Tuning an antibody against a Paenibacillus DUF3006 protein

The starting design is an antibody Fv that sits across several strands and their neighbouring loops on a DUF3006 domain-containing protein from Paenibacillus. Every structure and outcome here comes from computation, and none has been measured in the lab.

The target sequence: MIRGVIELFECDIATIKVDDHTIEYPKHLLPIDAQVGDIVLIEGNKITLDKEATDAYKREADEAGRTEV

The starting design, numbered sequentially along each chain: VH: QVQLVQSGAELKKPGSSVKVSCKASGYTFTDYYMNWVKQAPGQGLEWIGRIRPRYGITHYNQDFKDKATLTVDKSTNTAYMELSSLRSEDTAVYYCARGFGFTLDDWGQGTLVTVSS VL: DIQMTQSPSTLSASVGDRVTITCKASENILILLSWYQQKPGKAPKLLIYGSYSLQTGVPSRFSGSGSGTDFTLTISSLQPDDFATYYCGQNYKGAFTFGQGTKVEVK

Backbone model:
Amino acid sequence: MIRGVIELFECDIATIKVDDHTIEYPKHLLPIDAQVGDIVLIEGNKITLDKEATDAYKREADEAGRTEV
Amino acid sequence: QVQLVQSGAELKKPGSSVKVSCKASGYTFTDYYMNWVKQAPGQGLEWIGRIRPRYGITHYNQDFKDKATLTVDKSTNTAYMELSSLRSEDTAVYYCARGFGFTLDDWGQGTLVTVSS
Amino acid sequence: DIQMTQSPSTLSASVGDRVTITCKASENILILLSWYQQKPGKAPKLLIYGSYSLQTGVPSRFSGSGSGTDFTLTISSLQPDDFATYYCGQNYKGAFTFGQGTKVEVK
Repeated sequence: MIRGVIELFECDIATIKVDDHTIEYPKHLLPIDAQVGDIVLIEGNKITLDKEATDAYKREADEAGRTEV
Repeated sequence: QVQLVQSGAELKKPGSSVKVSCKASGYTFTDYYMNWVKQAPGQGLEWIGRIRPRYGITHYNQDFKDKATLTVDKSTNTAYMELSSLRSEDTAVYYCARGFGFTLDDWGQGTLVTVSS
Repeated sequence: DIQMTQSPSTLSASVGDRVTITCKASENILILLSWYQQKPGKAPKLLIYGSYSLQTGVPSRFSGSGSGTDFTLTISSLQPDDFATYYCGQNYKGAFTFGQGTKVEVK
């Protein structure tokens, strides 16, 4: 099972960051509700969105950004 | 419809160079990588490299980084591949191919480059 | 670079035969494998992308399967138009590599 983050969409291409490299994946083969910033889980021919991990990651980023002025 | 039209066959002497053109039509040239592929006589396919026309960014197969130079002319929707210091093992058909994600979805007709003394 | 190994190198078959060609990647490439058909004197033509998906205009007798490192192209009932050389290809880490090809020829 491989974990990635969707970094951008360009035409029918999704760029997904995976460990130490990026891959180009056909956008139309992703879940229909996939968005930039979503964490995805890839196993064989299945790609699923990990909305819980995505939401947790966004909460941690918001808390870090709110650290004292 | 997508079309990739390559320049004609070339007969070259060892040590010379050649520049092959690939004119694209039927799509937005700057949205897709242009790839180049070598096929020596009776052999399989070997990827040379690719160029992103919008930015001029290139990626080369390490085996070709000192042999091939990829450029584009955005005003004419044309990609170019220049091969330098030609040797007999450079004799091959060279294809341009449009990159779409992890695929090469449209190909030019090929350009035969023959290197002979 | 990720190496692709096809088998067999040559396959003799008759019209109507079920033909199977395999491709093995040296590392996990998910489903990011494509199959290409090439006839003598012609450019390669994309048949299948994403291991399973038929390119527009490709007959339904062609199918693909596999993920990770092991992939298969199947022609369910070989037709006269299908005698050609077939290549698998991938660019998972940015560099394209191809299998060495499988020539499907008349028995």

VH handles the target's acidic side, with Arg50 forming a salt bridge to target Glu24, and Arg52 and Arg54 pairing with target Glu10. VL covers a greasier patch, where Leu30 rests on target Ile2 and Ile42, Leu32 on target Ile23 and Tyr25, and Tyr92 on target His21 and Ile23.

Round 1 combines VH G101K with VL L32K/Y52Q/N91I, and predicted binding is reduced. The variant has no reliable placement on the target. A lysine at VL 32 would bring charge to target Ile23 and Tyr25, and one at VH 101 might crowd target Ile13 and Glu24, but the four swaps cannot be judged separately.

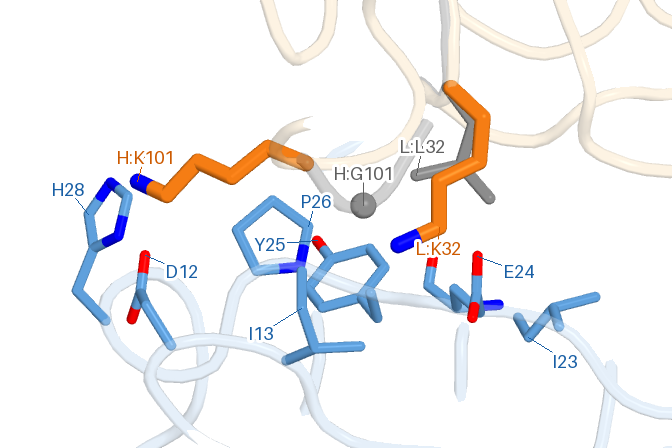
VH G101K and VL L32K overlaid on the earlier pose near target Ile13, Ile23, Glu24 and Tyr25, with old side chains gray, new ones orange and target residues blue. Throughout, dashed lines are the polar contacts of just the one model drawn; the description keeps to bonds found in a majority of the models.

Round 2 tries VH G101R alone, which is expected to hurt. The glycine only grazes target Ile13 and Glu24, and with arginine the pose becomes uncertain. A positive charge near a glutamate looks attractive, but this loop may need glycine's small size or backbone freedom.

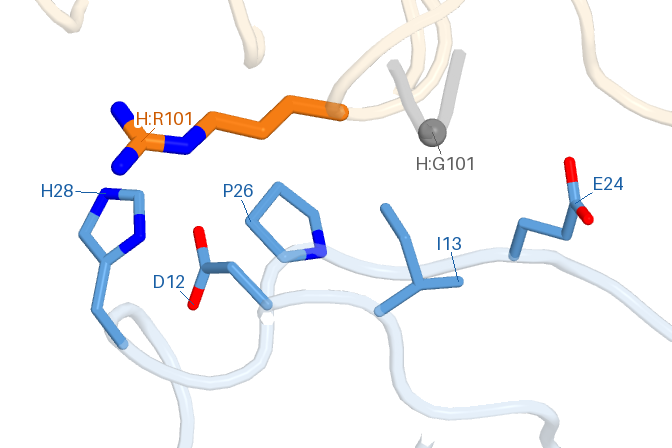
VH G101R overlaid on the earlier pose near target Asp12, Ile13 and Glu24.

Round 3 brings VH F102Y with VL Y52F/K93R/G94Q, and predicted binding improves. VL Gln94 hydrogen bonds to target Thr22 and Glu24, where glycine made no lasting contact, and VL Arg93 adds a hydrogen bond to target His21. VH Tyr102 stays against target Pro26, while VL Phe52 eases away from target Asn45. The new hydrogen bonds are a plausible reason, though no swap is isolated. All four carry forward.

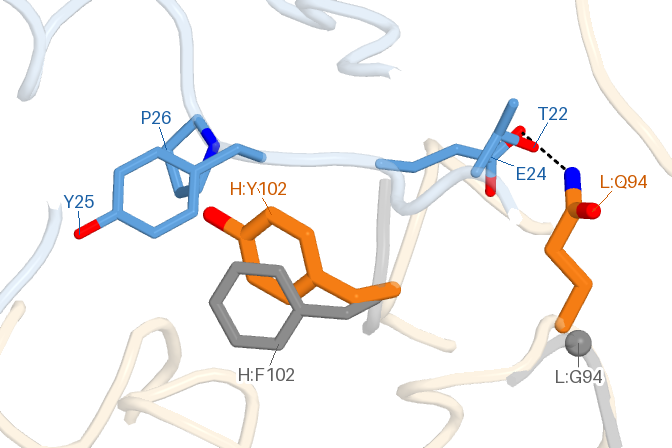
VH F102Y and VL G94Q with target Thr22, Glu24, Tyr25 and Pro26.

In round 4, VH Y33F leaves predicted binding about the same. Either ring just brushes target Glu24, so the hydroxyl seems to add little at this stage. The tyrosine stays.

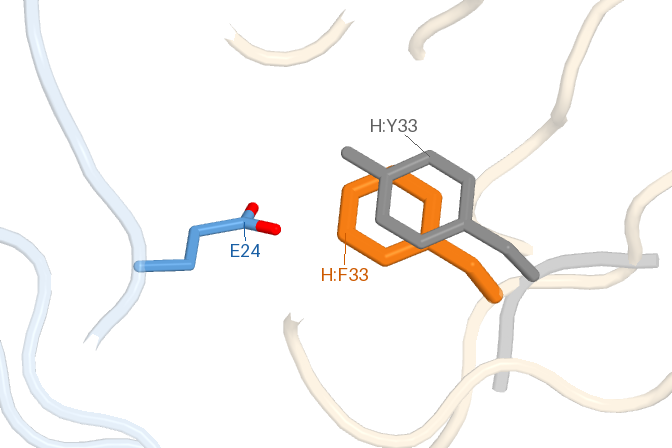
VH Y33F beside target Glu24.

VL Q94Y, in round 5, is expected to reduce affinity. It removes the glutamine that bonds to target Thr22 and Glu24, and no dependable pose emerges. A stiff aromatic ring is probably a poor substitute for a flexible amide that can reach both partners.

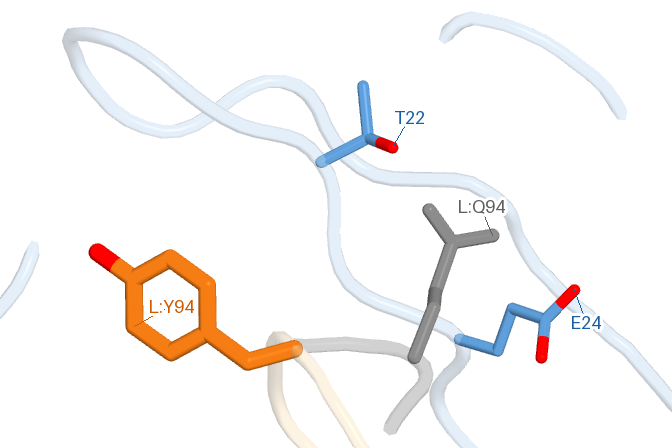
VL Q94Y overlaid on the earlier pose by target Thr22 and Glu24.

Round 6 makes the swap VL L32A, and predicted binding falls sharply. Leucine lies against target Ile23 and Tyr25, and without it the antibody cannot be placed with confidence. Alanine is likely too short to cover that hydrophobic surface.

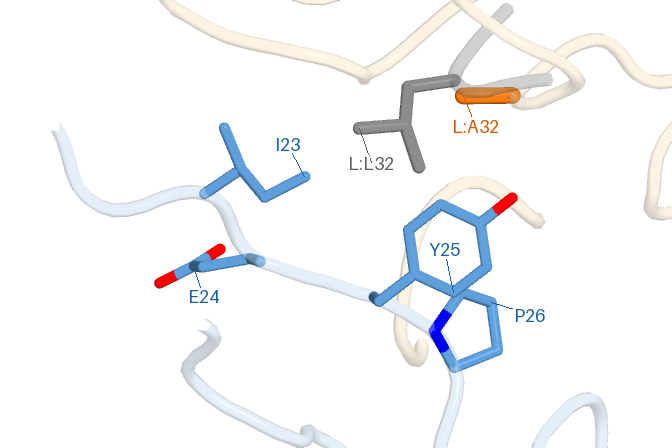
VL L32A facing target Ile23 and Tyr25.

Round 7 tests VL Y92S, which is expected to hurt badly. The tyrosine leans on target His21 and Ile23 and hydrogen bonds to the histidine, while the serine variant has no clear pose. Serine keeps a hydroxyl, which suggests that the ring's surface and reach are what count.

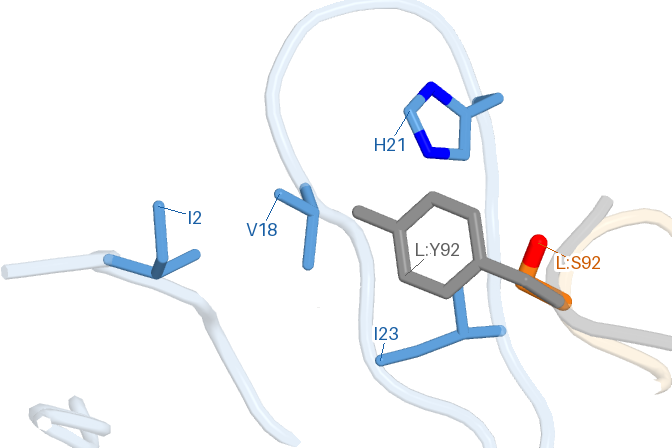
VL Y92S near target Ile2, His21 and Ile23.

Round 8 joins VH R50E/F100V/Y102V to VL L30V, and predicted binding is greatly reduced. The pose is unreliable, but the charge reversal would turn the salt bridge with target Glu24 into a repulsion. The valines also shrink side chains that covered target Cys11, Asp12, Pro26, Ile2 and Ile42. Any of these changes could contribute.

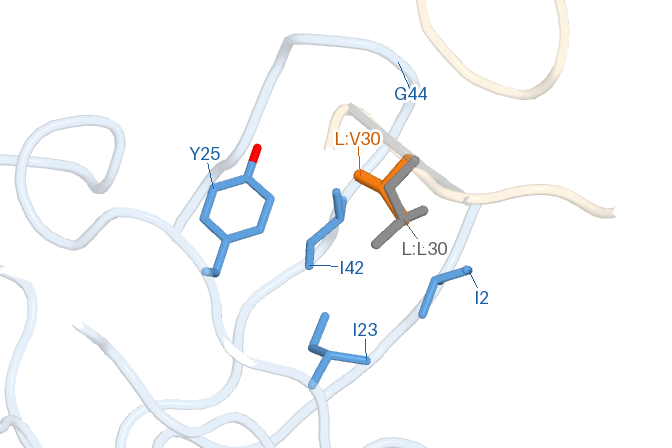
VL L30V overlaid on the earlier pose near target Ile2, Tyr25 and Ile42.

In round 9, VL L30I is expected to enhance affinity. Isoleucine keeps leucine's contacts with target Ile2 and Ile42 and also reaches target Tyr25. The two side chains are the same size, so the gain probably comes from a branching pattern that fits the patch better. This becomes the best design so far.

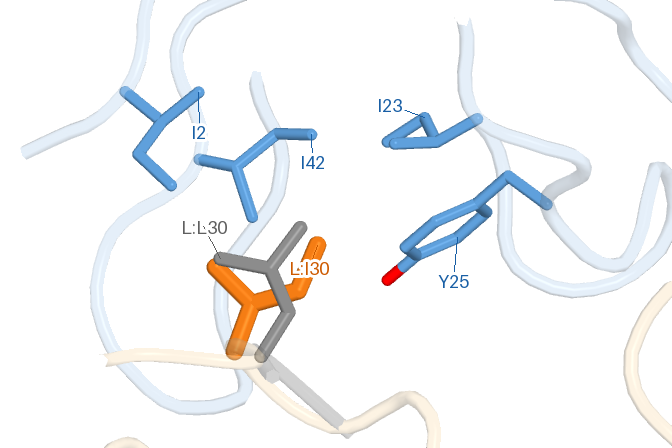
VL L30I among target Ile2, Ile23, Tyr25 and Ile42.

Round 10 tries VH R52K, and predicted binding is reduced. Lysine still forms the salt bridge with target Glu10, and VL Ile31 even gains contact with target Gly44, so the contacts do not explain the loss. Arginine's broad charged group may simply hold the carboxylate better.

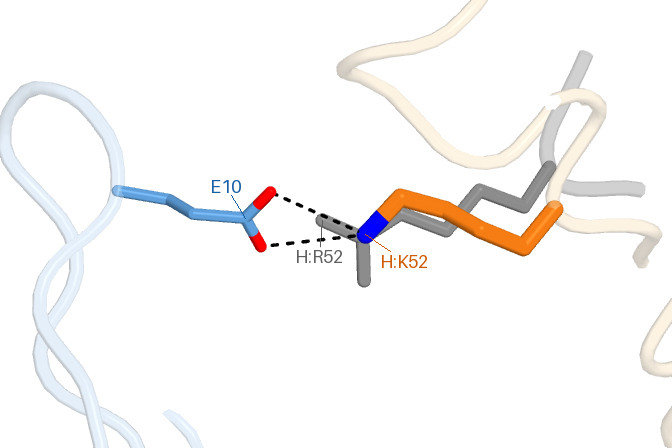
VH R52K beside target Glu10.

VH Y33N, the swap in round 11, is expected to hurt. Asparagine loses the light contact with target Glu24, and the salt bridge from VH Arg50 to that glutamate disappears too. Since phenylalanine was tolerated here, an aromatic ring may help keep the charged pair aligned.

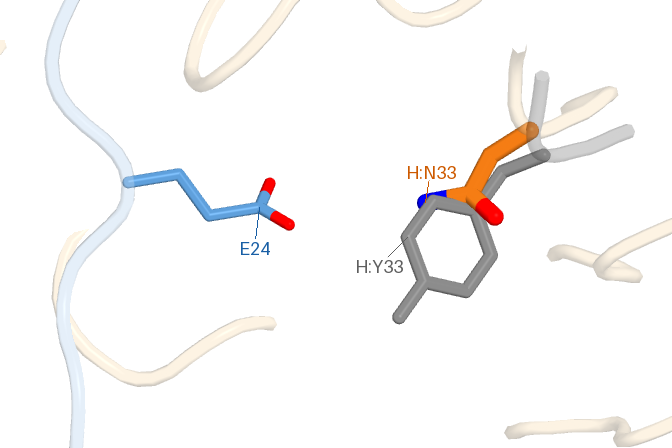
VH Y33N beside target Glu24.

With VL N28T in round 12, predicted binding goes down. Both side chains only skim target Ile2, and the contacts offer no reason for the difference.

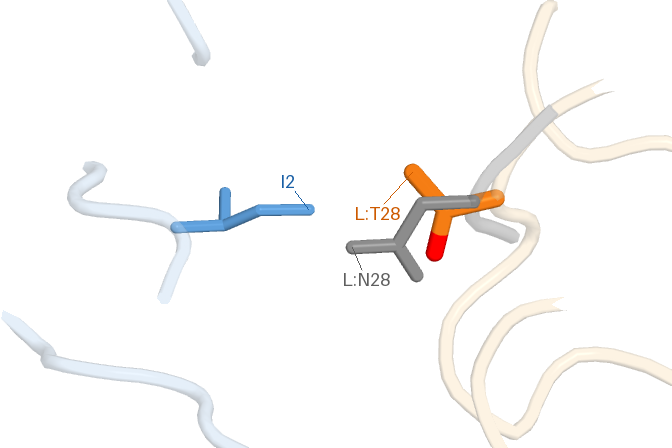
VL N28T near target Ile2.

Round 13 combines VH D31R/R52I with VL Y49N/Y92V, a set expected to reduce affinity severely. VH Ile52 touches target Glu10 but cannot pair with its charge, and VH Arg31 only grazes target Cys11 and Asp12. VL Asn49 lets go of target His28. VL Val92 keeps target Ile23 and makes a backbone hydrogen bond with target Glu24, but loses target Ile2 and His21. The whole antibody shifts, gaining some VH contacts while VL Ile31, Leu32 and Ser67 lose packing, so the blame cannot be pinned on one swap.

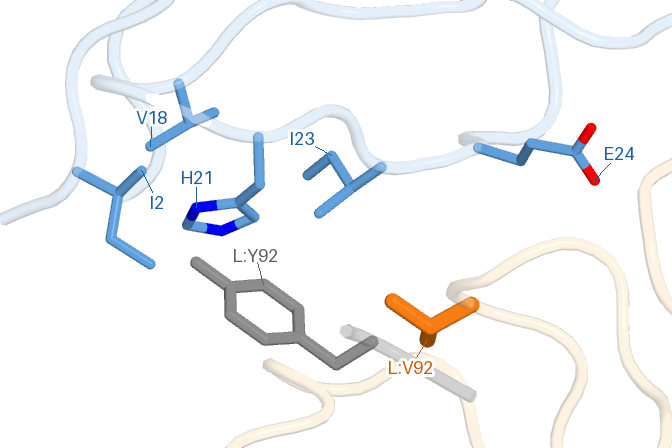
VL Y92V near target Ile2, His21, Ile23 and Glu24.

Round 14 makes the swap VH F100P, and predicted binding improves greatly. Phenylalanine lay on target Asp12 and Ile13, whereas proline keeps only Ile13. Elsewhere, VH Tyr33 settles against target Glu24, and VH Tyr55 both contacts and hydrogen bonds to target Glu10. In exchange, VL Leu32 loses target Ile23, and VL Arg93 loses its hydrogen bond to target His21. A compact, rigid proline may shape the loop so that VH sits closer to the glutamates. The swap is kept.

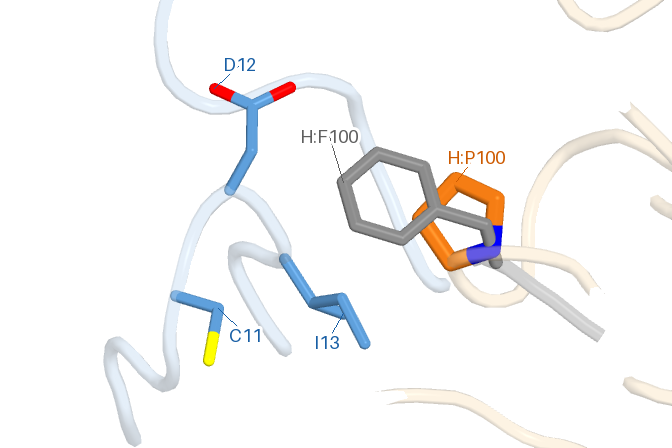
VH F100P by target Cys11, Asp12 and Ile13.

In round 15, VL S53I leaves predicted binding essentially unchanged. Isoleucine rests on target Leu29, which serine hardly reached, but the extra contact brings no clear benefit and is not adopted.

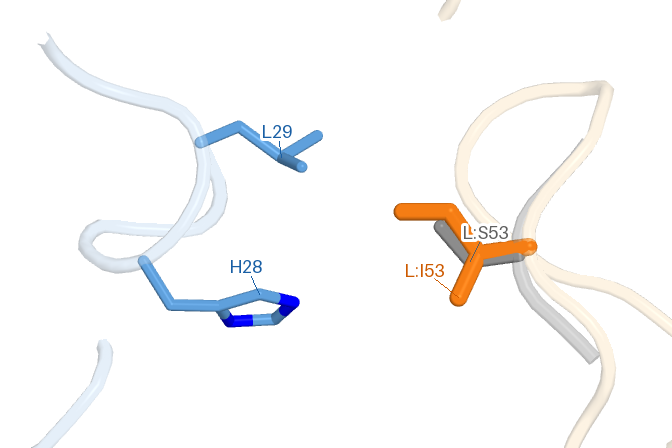
VL S53I near target His28 and Leu29.

Round 16 tests VH G56D, which is expected to make little difference. Neither residue has a steady contact with the target, and the glycine remains.

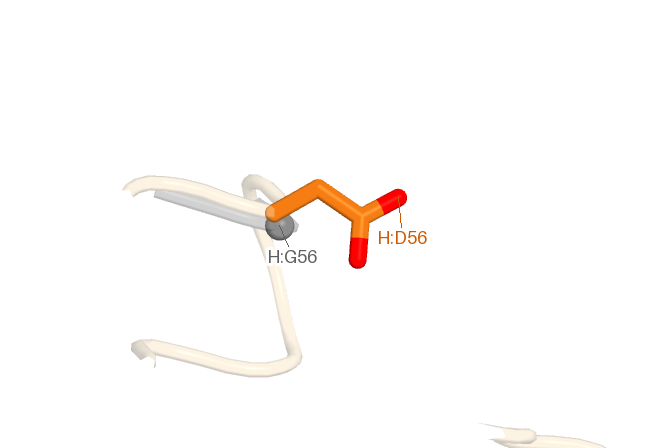
VH G56D, with no target residue close enough to draw.

Round 17 pairs VH R54K with VL I29V/L33V/S53I, and predicted binding is level with the best design so far. VH Lys54 preserves the salt bridge to target Glu10, VL positions 29 and 33 stay off the target, and VL Ile53 again meets target Leu29. Added packing by VH Tyr102 and VL Gln94 yields no net gain, so the set is left behind.

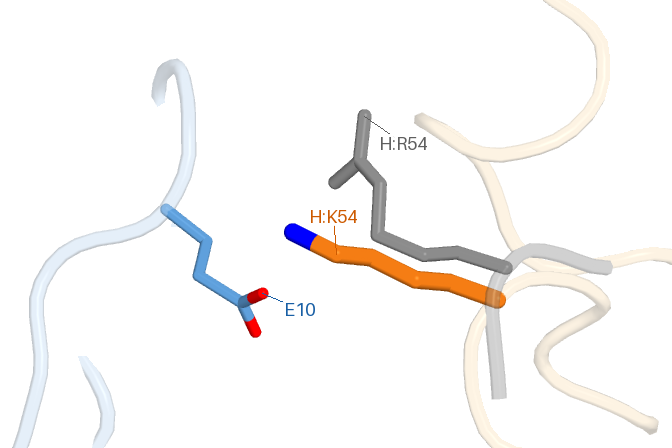
VH R54K beside target Glu10.

VL I30F, in round 18, is expected to hurt. Phenylalanine holds target Ile2 and Ile42 but loses target Tyr25, although VL Leu32 regains target Ile23. Leucine also missed that tyrosine, which suggests that shape matters more here than hydrophobic bulk. Isoleucine stays.

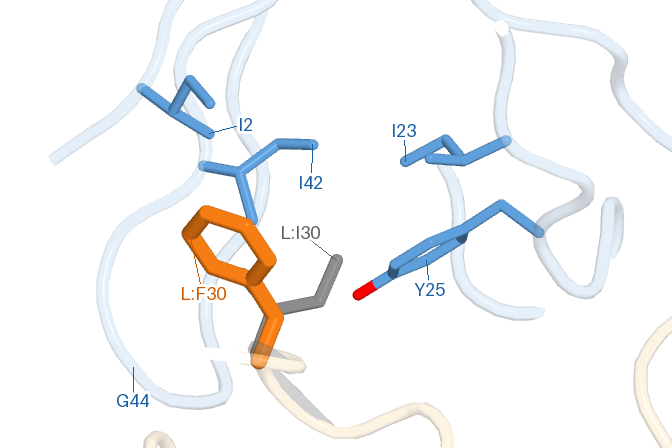
VL I30F among target Ile2, Ile23, Tyr25 and Ile42.

The best design overall comes from round 14. It carries VH F100P/F102Y and VL L30I/Y52F/K93R/G94Q, and its predicted binding is far better than that of the starting design, with a confidently modelled interface.

Its sequence: VH: QVQLVQSGAELKKPGSSVKVSCKASGYTFTDYYMNWVKQAPGQGLEWIGRIRPRYGITHYNQDFKDKATLTVDKSTNTAYMELSSLRSEDTAVYYCARGPGYTLDDWGQGTLVTVSS VL: DIQMTQSPSTLSASVGDRVTITCKASENIIILLSWYQQKPGKAPKLLIYGSFSLQTGVPSRFSGSGSGTDFTLTISSLQPDDFATYYCGQNYRQAFTFGQGTKVEVK

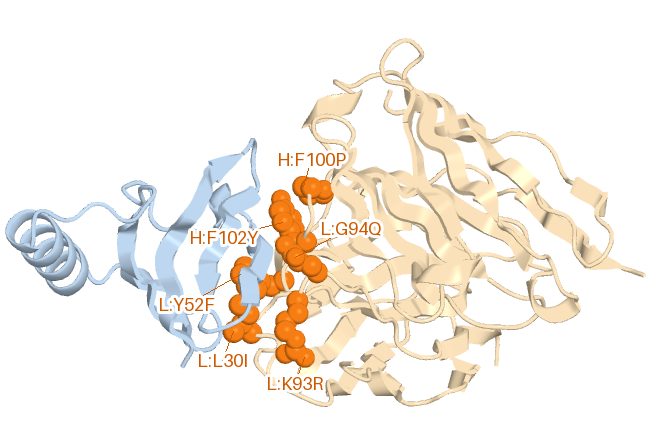
The final complex, with the target pale blue, the antibody pale orange and side chains that differ from the start as orange spheres.

On the acidic side of this target, the predictions favor positive charges backed by aromatic rings. VH Arg50 and a ring at VH 33 serve target Glu24, while VH Arg52, Arg54 and Tyr55 surround target Glu10. Lysine falls short at VH 52 but appears tolerable at VH 54, where it was tried only alongside other swaps. The nearby VH loop does best with proline at 100 and glycine at 101, and keeps a ring at 102 against target Pro26.

On the hydrophobic side, they favor well-fitted side chains around target Ile2, Ile23, Tyr25 and Ile42: isoleucine at VL 30, leucine at VL 32 and tyrosine at VL 92, which also bonds to target His21. VL Tyr49 holds target His28, and glutamine is preferred to tyrosine at VL 94. The predictions argue against shrinking VL 32 or 92, putting phenylalanine at VL 30 or threonine at VL 28, removing the ring at VH 33, and placing a long, charged side chain at VH 101.